# Side-chain substitutions in a nanobody against a DUF2249 protein

Target, a DUF2249 domain-containing protein from Chloroflexota: MQSVQEIDLRGVPMPGHLKRAISALNEVAEGSEIILTTDQDVVMKYVPSAAAQLRIRVHMSMPAENLWELTLKPTNKEY

Starting nanobody: QVQLVESGGGLVQAGGSLRLSCAASESLAYSIFNGWFRQAPGPEREFVATIDNDDRKAYYRNSVKGRFTISRDNAKNTVYLQMNNMKPEDTAVYYCAAIRLRIGGRLYLDIYWGQGTQVTVSS

This is the structural model for those sequences.
């Protein structure tokens, strides 16, 4: 059973903020499901494109101004 | 590997200004960010400023916002840090950094550092 990990990056300074977001994508590529919260628009710029390169499904929402939530799941290879 | 060489450090009076330069041996376009970190006596380098190499958005440590400005010159492969209204607590070795995103079977966020330039602010 896969557990969903929640990662909140608010308050984490650069470059660690972006580094953690990138490592989360590697974890998802290995089978994890992650909900990532960020207040840094640079994450929204780079993470969806990087996720696509790893075949990761991304759902994005903006629950508040300058606040983004990304739900990250591995892509199912079934038809 | 990109080589980064900082220059422009030195001694400045409190309230004064100094401009750091960082020359890169490769195009700045290979990096997603270029930036500056600093290390006072202590265990870790602290973030000062980065500039996104695509849209040129700058990010600053709160304590330098409004006093420091990061910029870049793509033709010269050079990143600058303009430091105004300097304070004794700005005293540190300043390191230029290049941040690259590599994509293969995994993602890697690589950080390349220069050798550092000393900045000393006297009162």
């Amino acid at each position: 059973m896969q557990s969903v990990q929640e990662i909140d990056l608010r308050g984490v300074p650069m470059p660690g903020h972006l580094k953690r977001a990138i490592s989360a994508l590697n974890e998802v590529a290995e089978g994890s499901e992650i909900i990532l919260t960020t207040d840094q628009d640079v994450v929204m710029k780079y993470v969806p494109s990087a996720a696509a390169q790893l075949r990761i499904r991304v759902h994005m929402s903006m629950p508040a101004e300058n606040l983004w939530e990304l739900t990250l799941k591995p892509t199912n290879k079934e038809y | 590997q990109v080589q980064l060489v900082e220059s422009g450090g030195g001694l400045v009076q409190a309230g004064g200004s100094l401009r750091l330069s960082c020359a890169a041996s490769e195009s700045l376009a290979y990096s997603i960010f270029n930036g500056w970190f600093r290390q006072a006596p202590g265990p870790e380098r602290e973030f000062v400023a980065t500039i996104d190499n695509d849209d040129r958005k700058a990010y600053y440590r709160n304590s330098v916002k409004g006093r420091f400005t990061i910029s870049r010159d793509n033709a010269k492969n050079t990143v600058y840090l303009q430091m105004n209204n300097m304070k004794p607590e700005d005293t540190a070795v300043y390191y230029c950094a290049a941040i690259r995103l590599r994509i293969g079977g995994r993602l890697y966020l690589d950080i390349y550092w220069g050798q550092g330039t000393q900045v000393t602010v006297s009162s």

The site is mostly helical. Target residues M14, P15, L18, I22, L25, V42, Y46, A50 and L54 offer nonpolar surface, alongside polar K19, N26, E30, Q40, D41, K45 and Q53. Initially, the nanobody's CDR2 faces D41, K45 and Y46, while CDR3 runs from P15 to L54. Numbering is sequential along each chain, with no antibody scheme.

All structures and binding outcomes here are computed, and none is measured. Each mutant is made from, and compared with, the best design so far, initially the starting nanobody.

## D52->Y and I99->F

What happens with aromatic rings at CDR2 position 52 and CDR3 position 99?

Prediction: Predicted affinity rises sharply, and both substitutions carry forward. Binder D52 forms a salt bridge with target K45 and a hydrogen bond to Y46; tyrosine instead rests against V42 and K45. Binder I99 only grazes target P15, whereas phenylalanine covers M14 and P15. Added nonpolar contact plausibly outweighs the lost polar bonds, though neither substitution is tested alone.

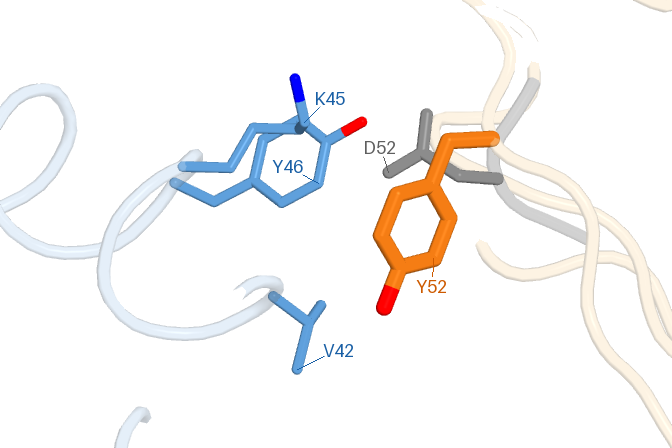
D52->Y beside target V42, K45 and Y46, with the old side chain gray, the new one orange and target residues blue. These views use one predicted model apiece and draw its polar contacts as dashes; the text counts only contacts that most of the models share.

## I32->W and Y52->W

How does tryptophan fare at CDR1 position 32 and CDR2 position 52?

Prediction: Modelled affinity falls steeply. Binder W32 still touches target Y46 but lacks the backbone hydrogen bond that I32 makes to it. Binder W52 leaves target V42 and K45 for Y46 too, suggesting that the larger rings cannot sit where their predecessors do.

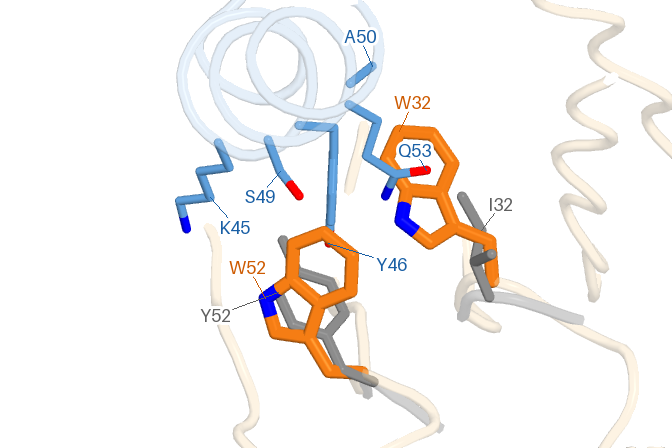
Y52->W and I32->W near target K45, Y46 and S49, with the old binder laid onto the new pose.

## F33->V and K57->Y

What follows when CDR1 loses a ring and CDR2 gains one?

Prediction: Predicted affinity rises, making this the best design so far. Binder F33 contacts target M14, L18 and V42, while valine just brushes the last two. Y57 skims target D41, where K57 has no lasting contact. Binder F47 now reaches target P13, and T50 reaches M14. A smaller residue 33 may let neighbors settle, but the contacts do not clearly explain the gain.

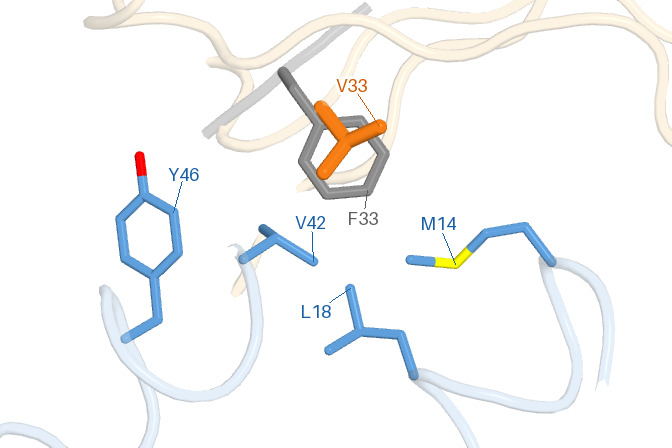
F33->V with target M14, L18, V42 and Y46.

## L109->I and I111->V

What do two conservative CDR3 substitutions do?

Prediction: They bring a large fall in predicted affinity. Binder residue 109 keeps target L18 and K19 and adds I22, and residue 111 keeps P15. Further along, however, binder I103 and L107 lose target A50, and I103 also loses Q53. Altered side-chain shape may shift the loop.

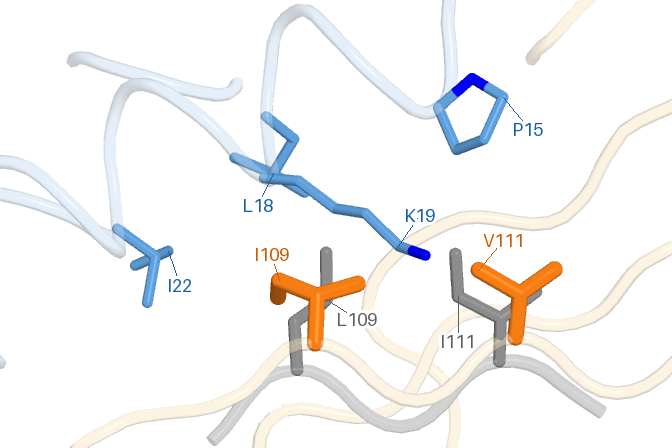
L109->I and I111->V against target P15, L18, K19 and I22.

## Y52->F and F99->T

What if CDR2 loses a hydroxyl and CDR3 trades a ring for threonine?

Prediction: Computed affinity falls sharply, and the complex cannot be modelled reliably. In the best design so far, binder Y52 hydrogen-bonds to the backbone of target D41 and lies against D41, V42, K45 and Y46, while F99 covers P15. Phenylalanine lacks the hydroxyl and threonine offers less nonpolar surface; either could matter.

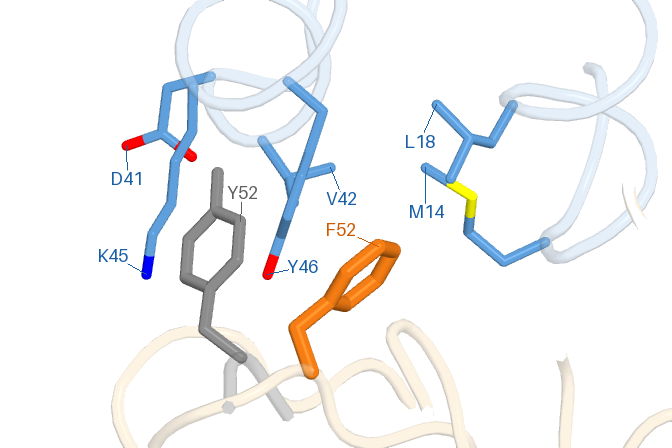
Y52->F among target D41, V42, K45 and Y46.

## Y57->P and R106->W

How do proline in CDR2 and tryptophan in CDR3 affect the design?

Prediction: Predicted affinity falls. Binder P57 gives up tyrosine's faint contact with target D41. W106 touches target N26 and E30 but cannot reproduce arginine's salt bridge to E30, a likely cost alongside any backbone strain from proline.

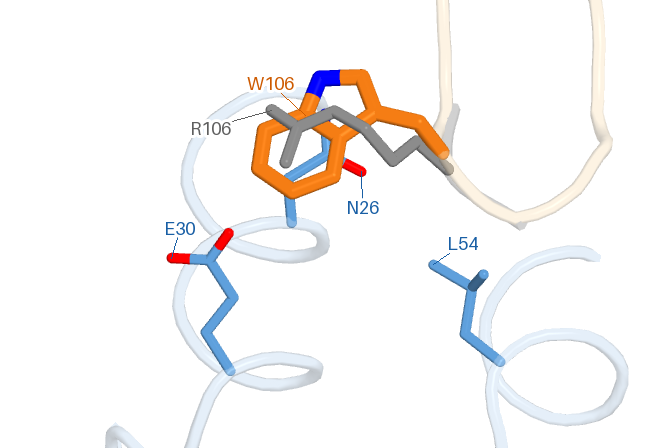
R106->W near target N26, E30 and L54.

## L109->Q and I111->V

How does CDR3 respond to glutamine at 109 with valine at 111?

Prediction: The fall in modelled affinity is large, with no dependable binding geometry. Binder L109 lies against target L18 and K19, and I111 against P15. A polar amide probably suits this surface poorly, though V111, shared with the earlier I109 mutant, may contribute.

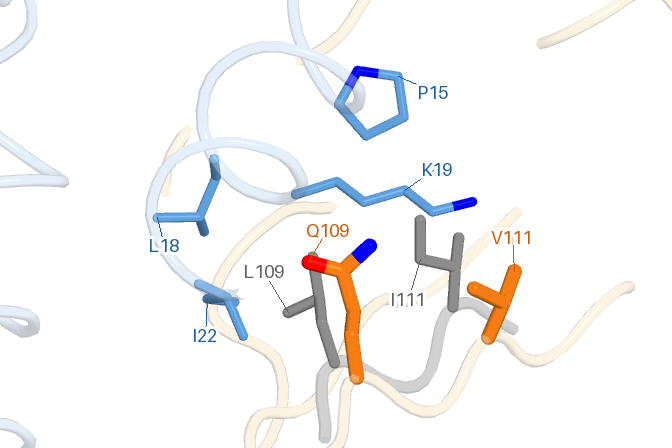
L109->Q and I111->V beside target P15, L18, K19 and I22.

## Y52->M and L107->E

What comes of methionine in CDR2 and glutamate in CDR3?

Prediction: Predicted affinity falls heavily, and the nanobody's placement becomes uncertain. Binder L107 nestles among target I22, L25, A50 and L54, with a backbone hydrogen bond to N26. Burying a charge there is probably costly. Methionine also removes the ring and hydroxyl that binder Y52 presents near target D41.

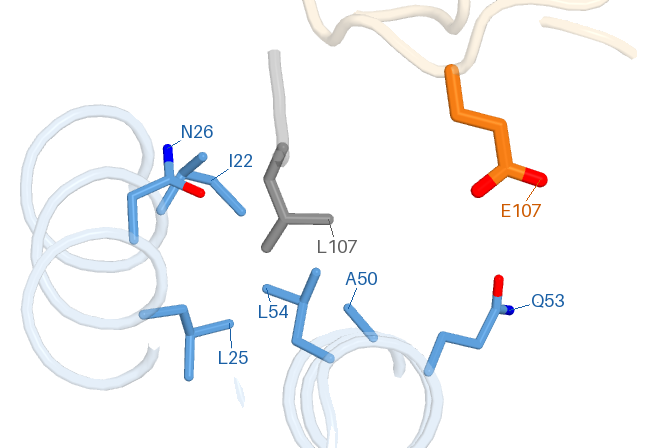
L107->E near target I22, L25, A50 and L54, with the variant laid onto the earlier design's pose.

## T50->M and R106->T

What happens when CDR2 position 50 grows and CDR3 position 106 shrinks?

Prediction: Expected affinity falls a long way. Binder M50 keeps threonine's contact with target M14 and adds V42. T106 hydrogen-bonds to target N26, but the E30 salt bridge disappears. Both substitutions at 106 lose that bridge, suggesting it matters, although M50 could also disturb the fit.

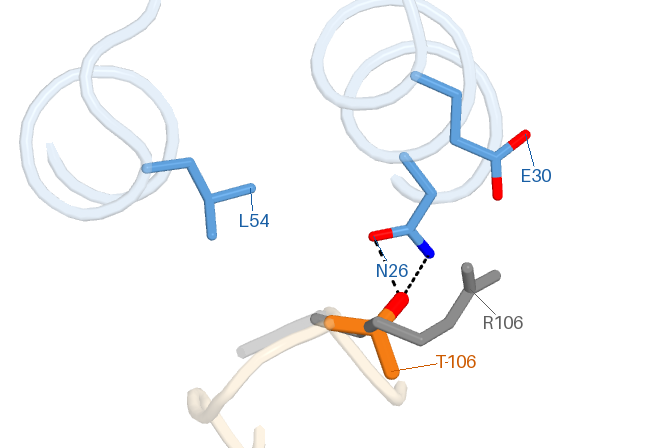
R106->T with target N26, E30 and L54.

## D54->Y and L101->F

How do new rings at CDR2 position 54 and CDR3 position 101 fare?

Prediction: This mutant's predicted affinity falls. Binder D54 grazes target K45 and Y46, whereas tyrosine finds no consistent partner. F101 extends leucine's contact with target I22 to L18 and Y46. The contacts leave the decline unexplained: touching more residues need not mean fitting better.

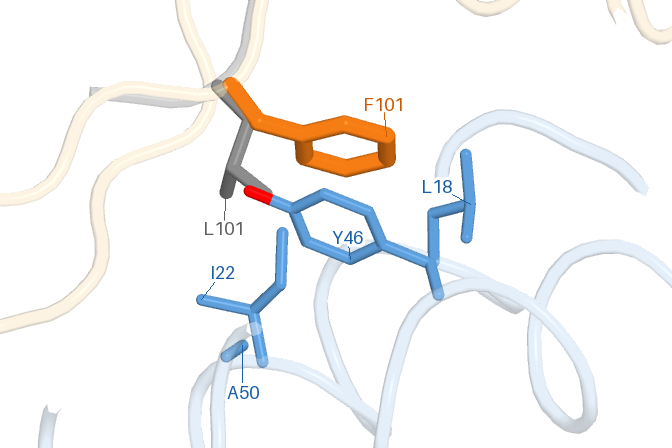
L101->F among target L18, I22, Y46 and A50.

## I32->K and Y52->E

What is the effect of charges at CDR1 position 32 and CDR2 position 52?

Prediction: Predicted affinity falls markedly. Binder K32 abandons isoleucine's contact with target Y46. E52 forms a salt bridge with target K45 but loses tyrosine's broad contact and its hydrogen bond to D41. As with the original aspartate, pairing charges seems a poor substitute for covering this surface.

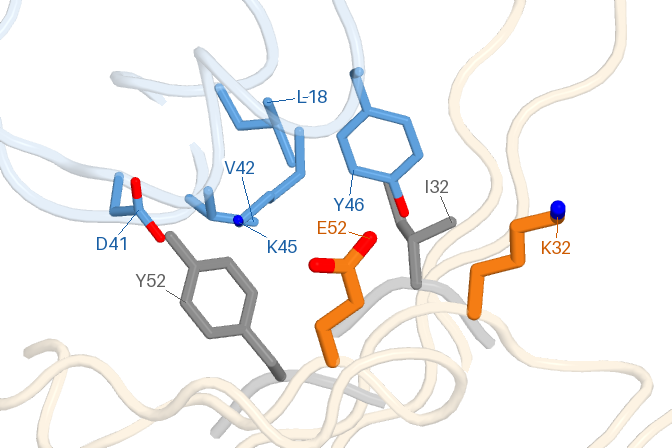
Y52->E and I32->K near target D41, V42, K45 and Y46.

## L107->I and L109->P

What if two CDR3 leucines become isoleucine and proline?

Prediction: Modelled affinity falls steeply, leaving no trustworthy arrangement of the complex. Isoleucine branches closer to the backbone and may fit poorly among target I22, L25, A50 and L54. Proline may bend the loop where binder L109 meets target L18 and K19. Their effects cannot be separated.

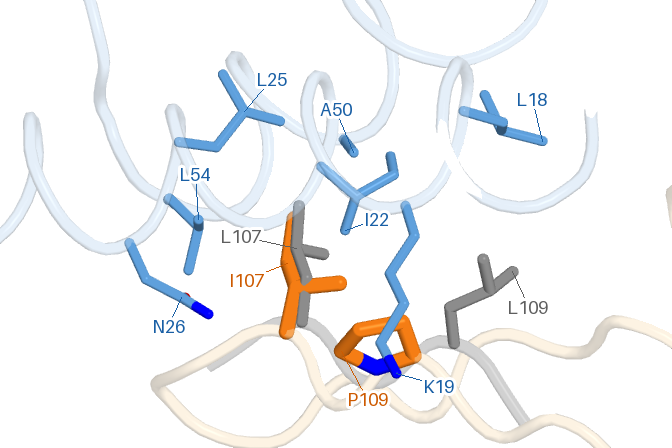
L107->I and L109->P with target L18, K19, I22, L25 and L54.

## Y59->S and L109->W

What results from a small residue in CDR2 and a bulky one in CDR3?

Prediction: A large fall in predicted affinity results, and the binding mode is unresolved. Serine offers less surface than binder Y59 to target Q40. Tryptophan may be too big for the place binder L109 occupies against target L18 and K19.

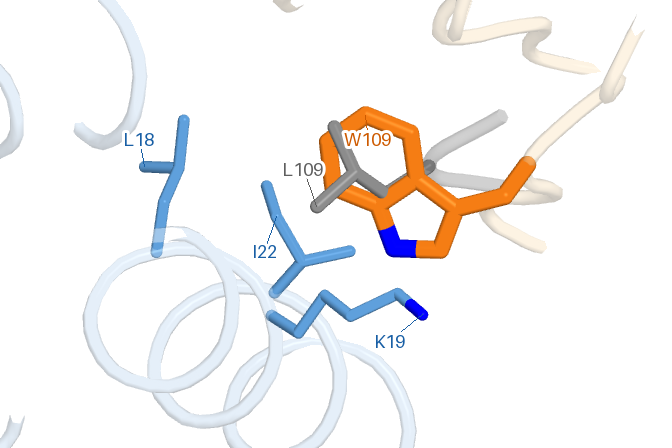
L109->W beside target L18, K19 and I22.

## Y57->F and L107->D

How does phenylalanine in CDR2 combine with aspartate in CDR3?

Prediction: Computed affinity falls drastically, without a reliable docked structure. Binder Y57 only skims target D41, so its hydroxyl seems the smaller loss. The likelier cause is D107, which, like glutamate, would bring a charge to the nonpolar pocket of target I22, L25, A50 and L54.

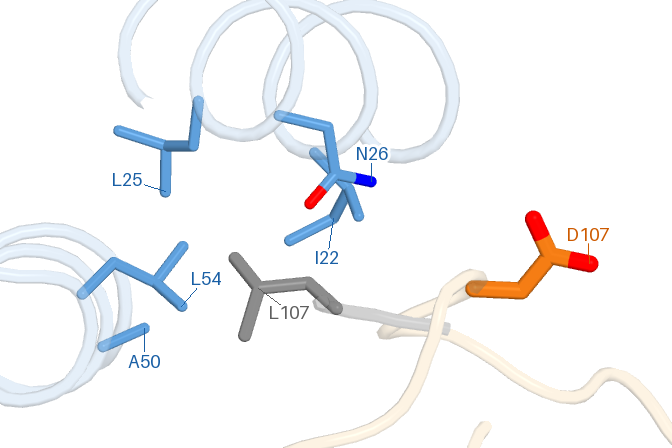
L107->D near target I22, L25, A50 and L54, with the variant laid onto the earlier design's pose.

## I32->K and A58->T

What does lysine in CDR1 do alongside threonine in CDR2?

Prediction: Predicted affinity falls sharply. Binder K32 hydrogen-bonds to target S49 but loses isoleucine's contact with Y46. Binder residue 58 makes no sustained target contact in either form, so the lost Y46 contact is the more plausible cause.

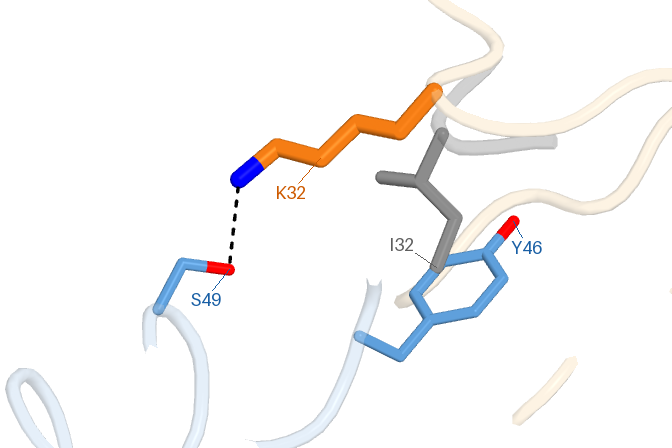
I32->K near target Y46 and S49, with the old binder laid onto the new pose.

## D54->L and L107->N

What follows from leucine at CDR2 position 54 and asparagine at CDR3 position 107?

Prediction: Expected affinity falls greatly, and the model cannot place the nanobody with confidence. Binder D54 has only marginal contact with target K45 and Y46 to lose. Asparagine is near leucine's size and uncharged, suggesting that polarity is also unwelcome among target I22, L25, A50 and L54.

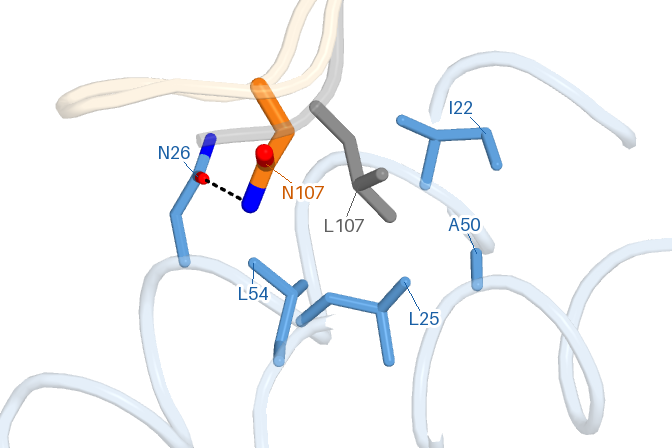
L107->N with target I22, L25, N26, A50 and L54.

## G104->N and L109->V

How does CDR3 take asparagine at 104 and valine at 109?

Prediction: Predicted affinity falls. Binder N104 loses glycine's light touch on target L54 and may restrict the loop's flexibility. V109 keeps target L18 and K19 and adds I22, while binder I103 loses A50. This echoes the I109 mutant and may reflect a similar loop shift.

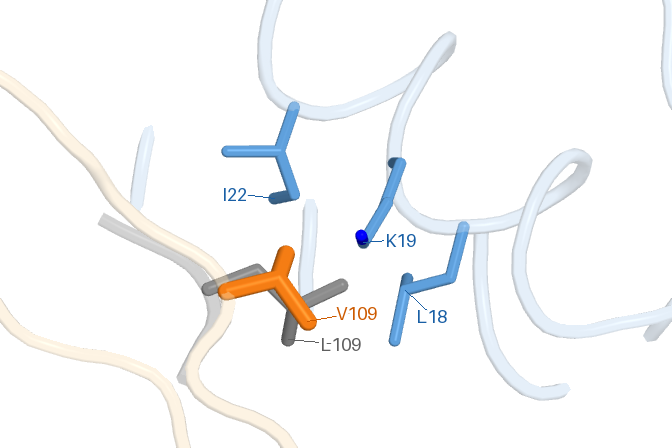
L109->V against target L18, K19 and I22.

## Y52->F and F99->Y

What happens when CDR2 gives up a hydroxyl and CDR3 acquires one?

Prediction: Modelled affinity falls sharply, and no credible complex emerges. Binder F52 cannot make a side-chain hydrogen bond to target D41, while Y99 would add polarity near P15. Both F52 mutants fare badly, hinting that the hydroxyl at 52 matters, but both also alter F99.

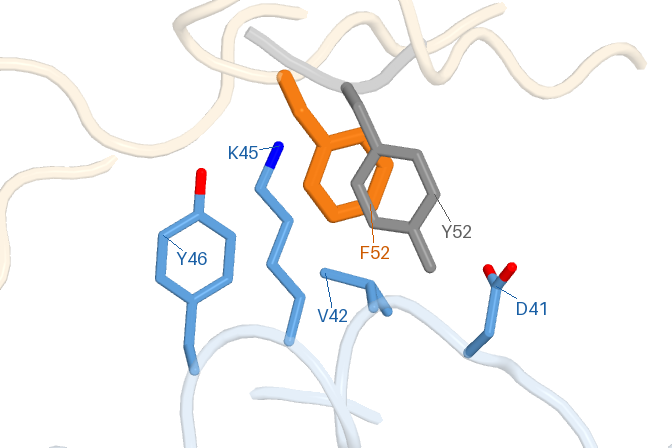
Y52->F beside target D41, V42, K45 and Y46.

## D54->G and Y59->L

What do glycine and leucine do at these CDR2 positions?

Prediction: Predicted affinity rises, and both substitutions are kept. Binder G54 sheds aspartate's weak contacts with target K45 and Y46, and L59 preserves tyrosine's contact with Q40. Binder I32 regains its backbone hydrogen bond to target Y46, though I103 loses A50. Glycine may relax the turn, but neither substitution can be credited alone.

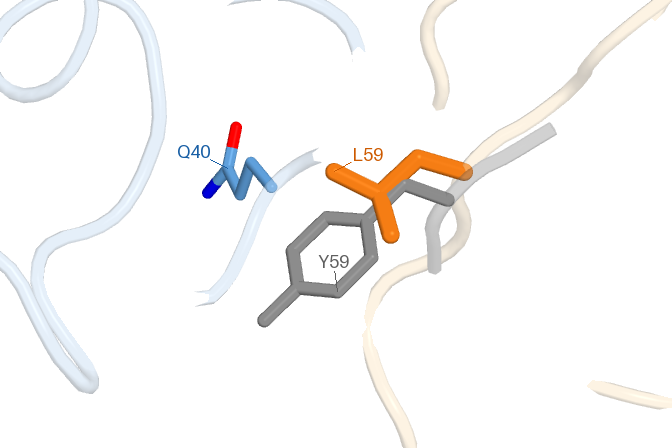
Y59->L next to target Q40.

## The resulting design

The overall best design carries F33->V, D52->Y, D54->G, K57->Y, Y59->L and I99->F. Its predicted affinity is far above the starting nanobody's, and its interface is modelled with confidence.

Final nanobody: QVQLVESGGGLVQAGGSLRLSCAASESLAYSIVNGWFRQAPGPEREFVATIYNGDRYALYRNSVKGRFTISRDNAKNTVYLQMNNMKPEDTAVYYCAAFRLRIGGRLYLDIYWGQGTQVTVSS

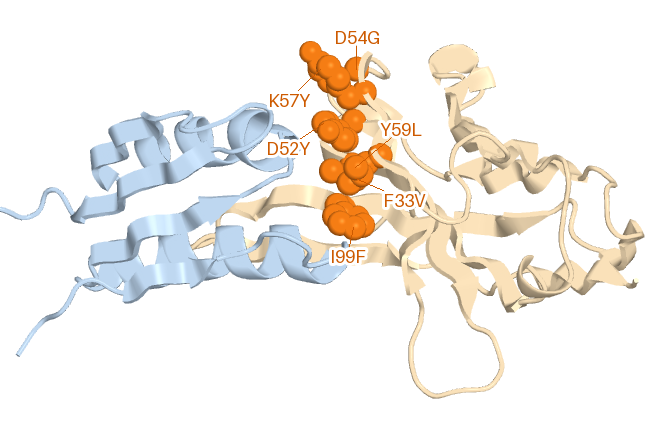
The whole final complex, with the target pale blue, the binder pale orange and side chains that differ from the start as orange spheres.

## What this target wants from a binder

Because substitutions come in pairs, preferences at single positions are inferences. In CDR3, the predictions favor closely fitted nonpolar side chains: L107 among target I22, L25, A50 and L54; L109 against L18 and K19; L101 against I22; and F99 and I111 around P15. Binder R106 adds a salt bridge to target E30.

Elsewhere, they favor binder Y52, whose ring covers target D41 and V42 and which hydrogen-bonds to D41, and I32 against target Y46. Binder F37, F47 and T50 gather around target M14. Small residues suit binder positions 33 and 54, and leucine suffices at 59.

The predictions argue against charge or polarity at binder position 107, lysine or tryptophan at 32, and losing the arginine at 106. They also discourage replacing Y52, F99, L107 or L109, even with close chemical relatives.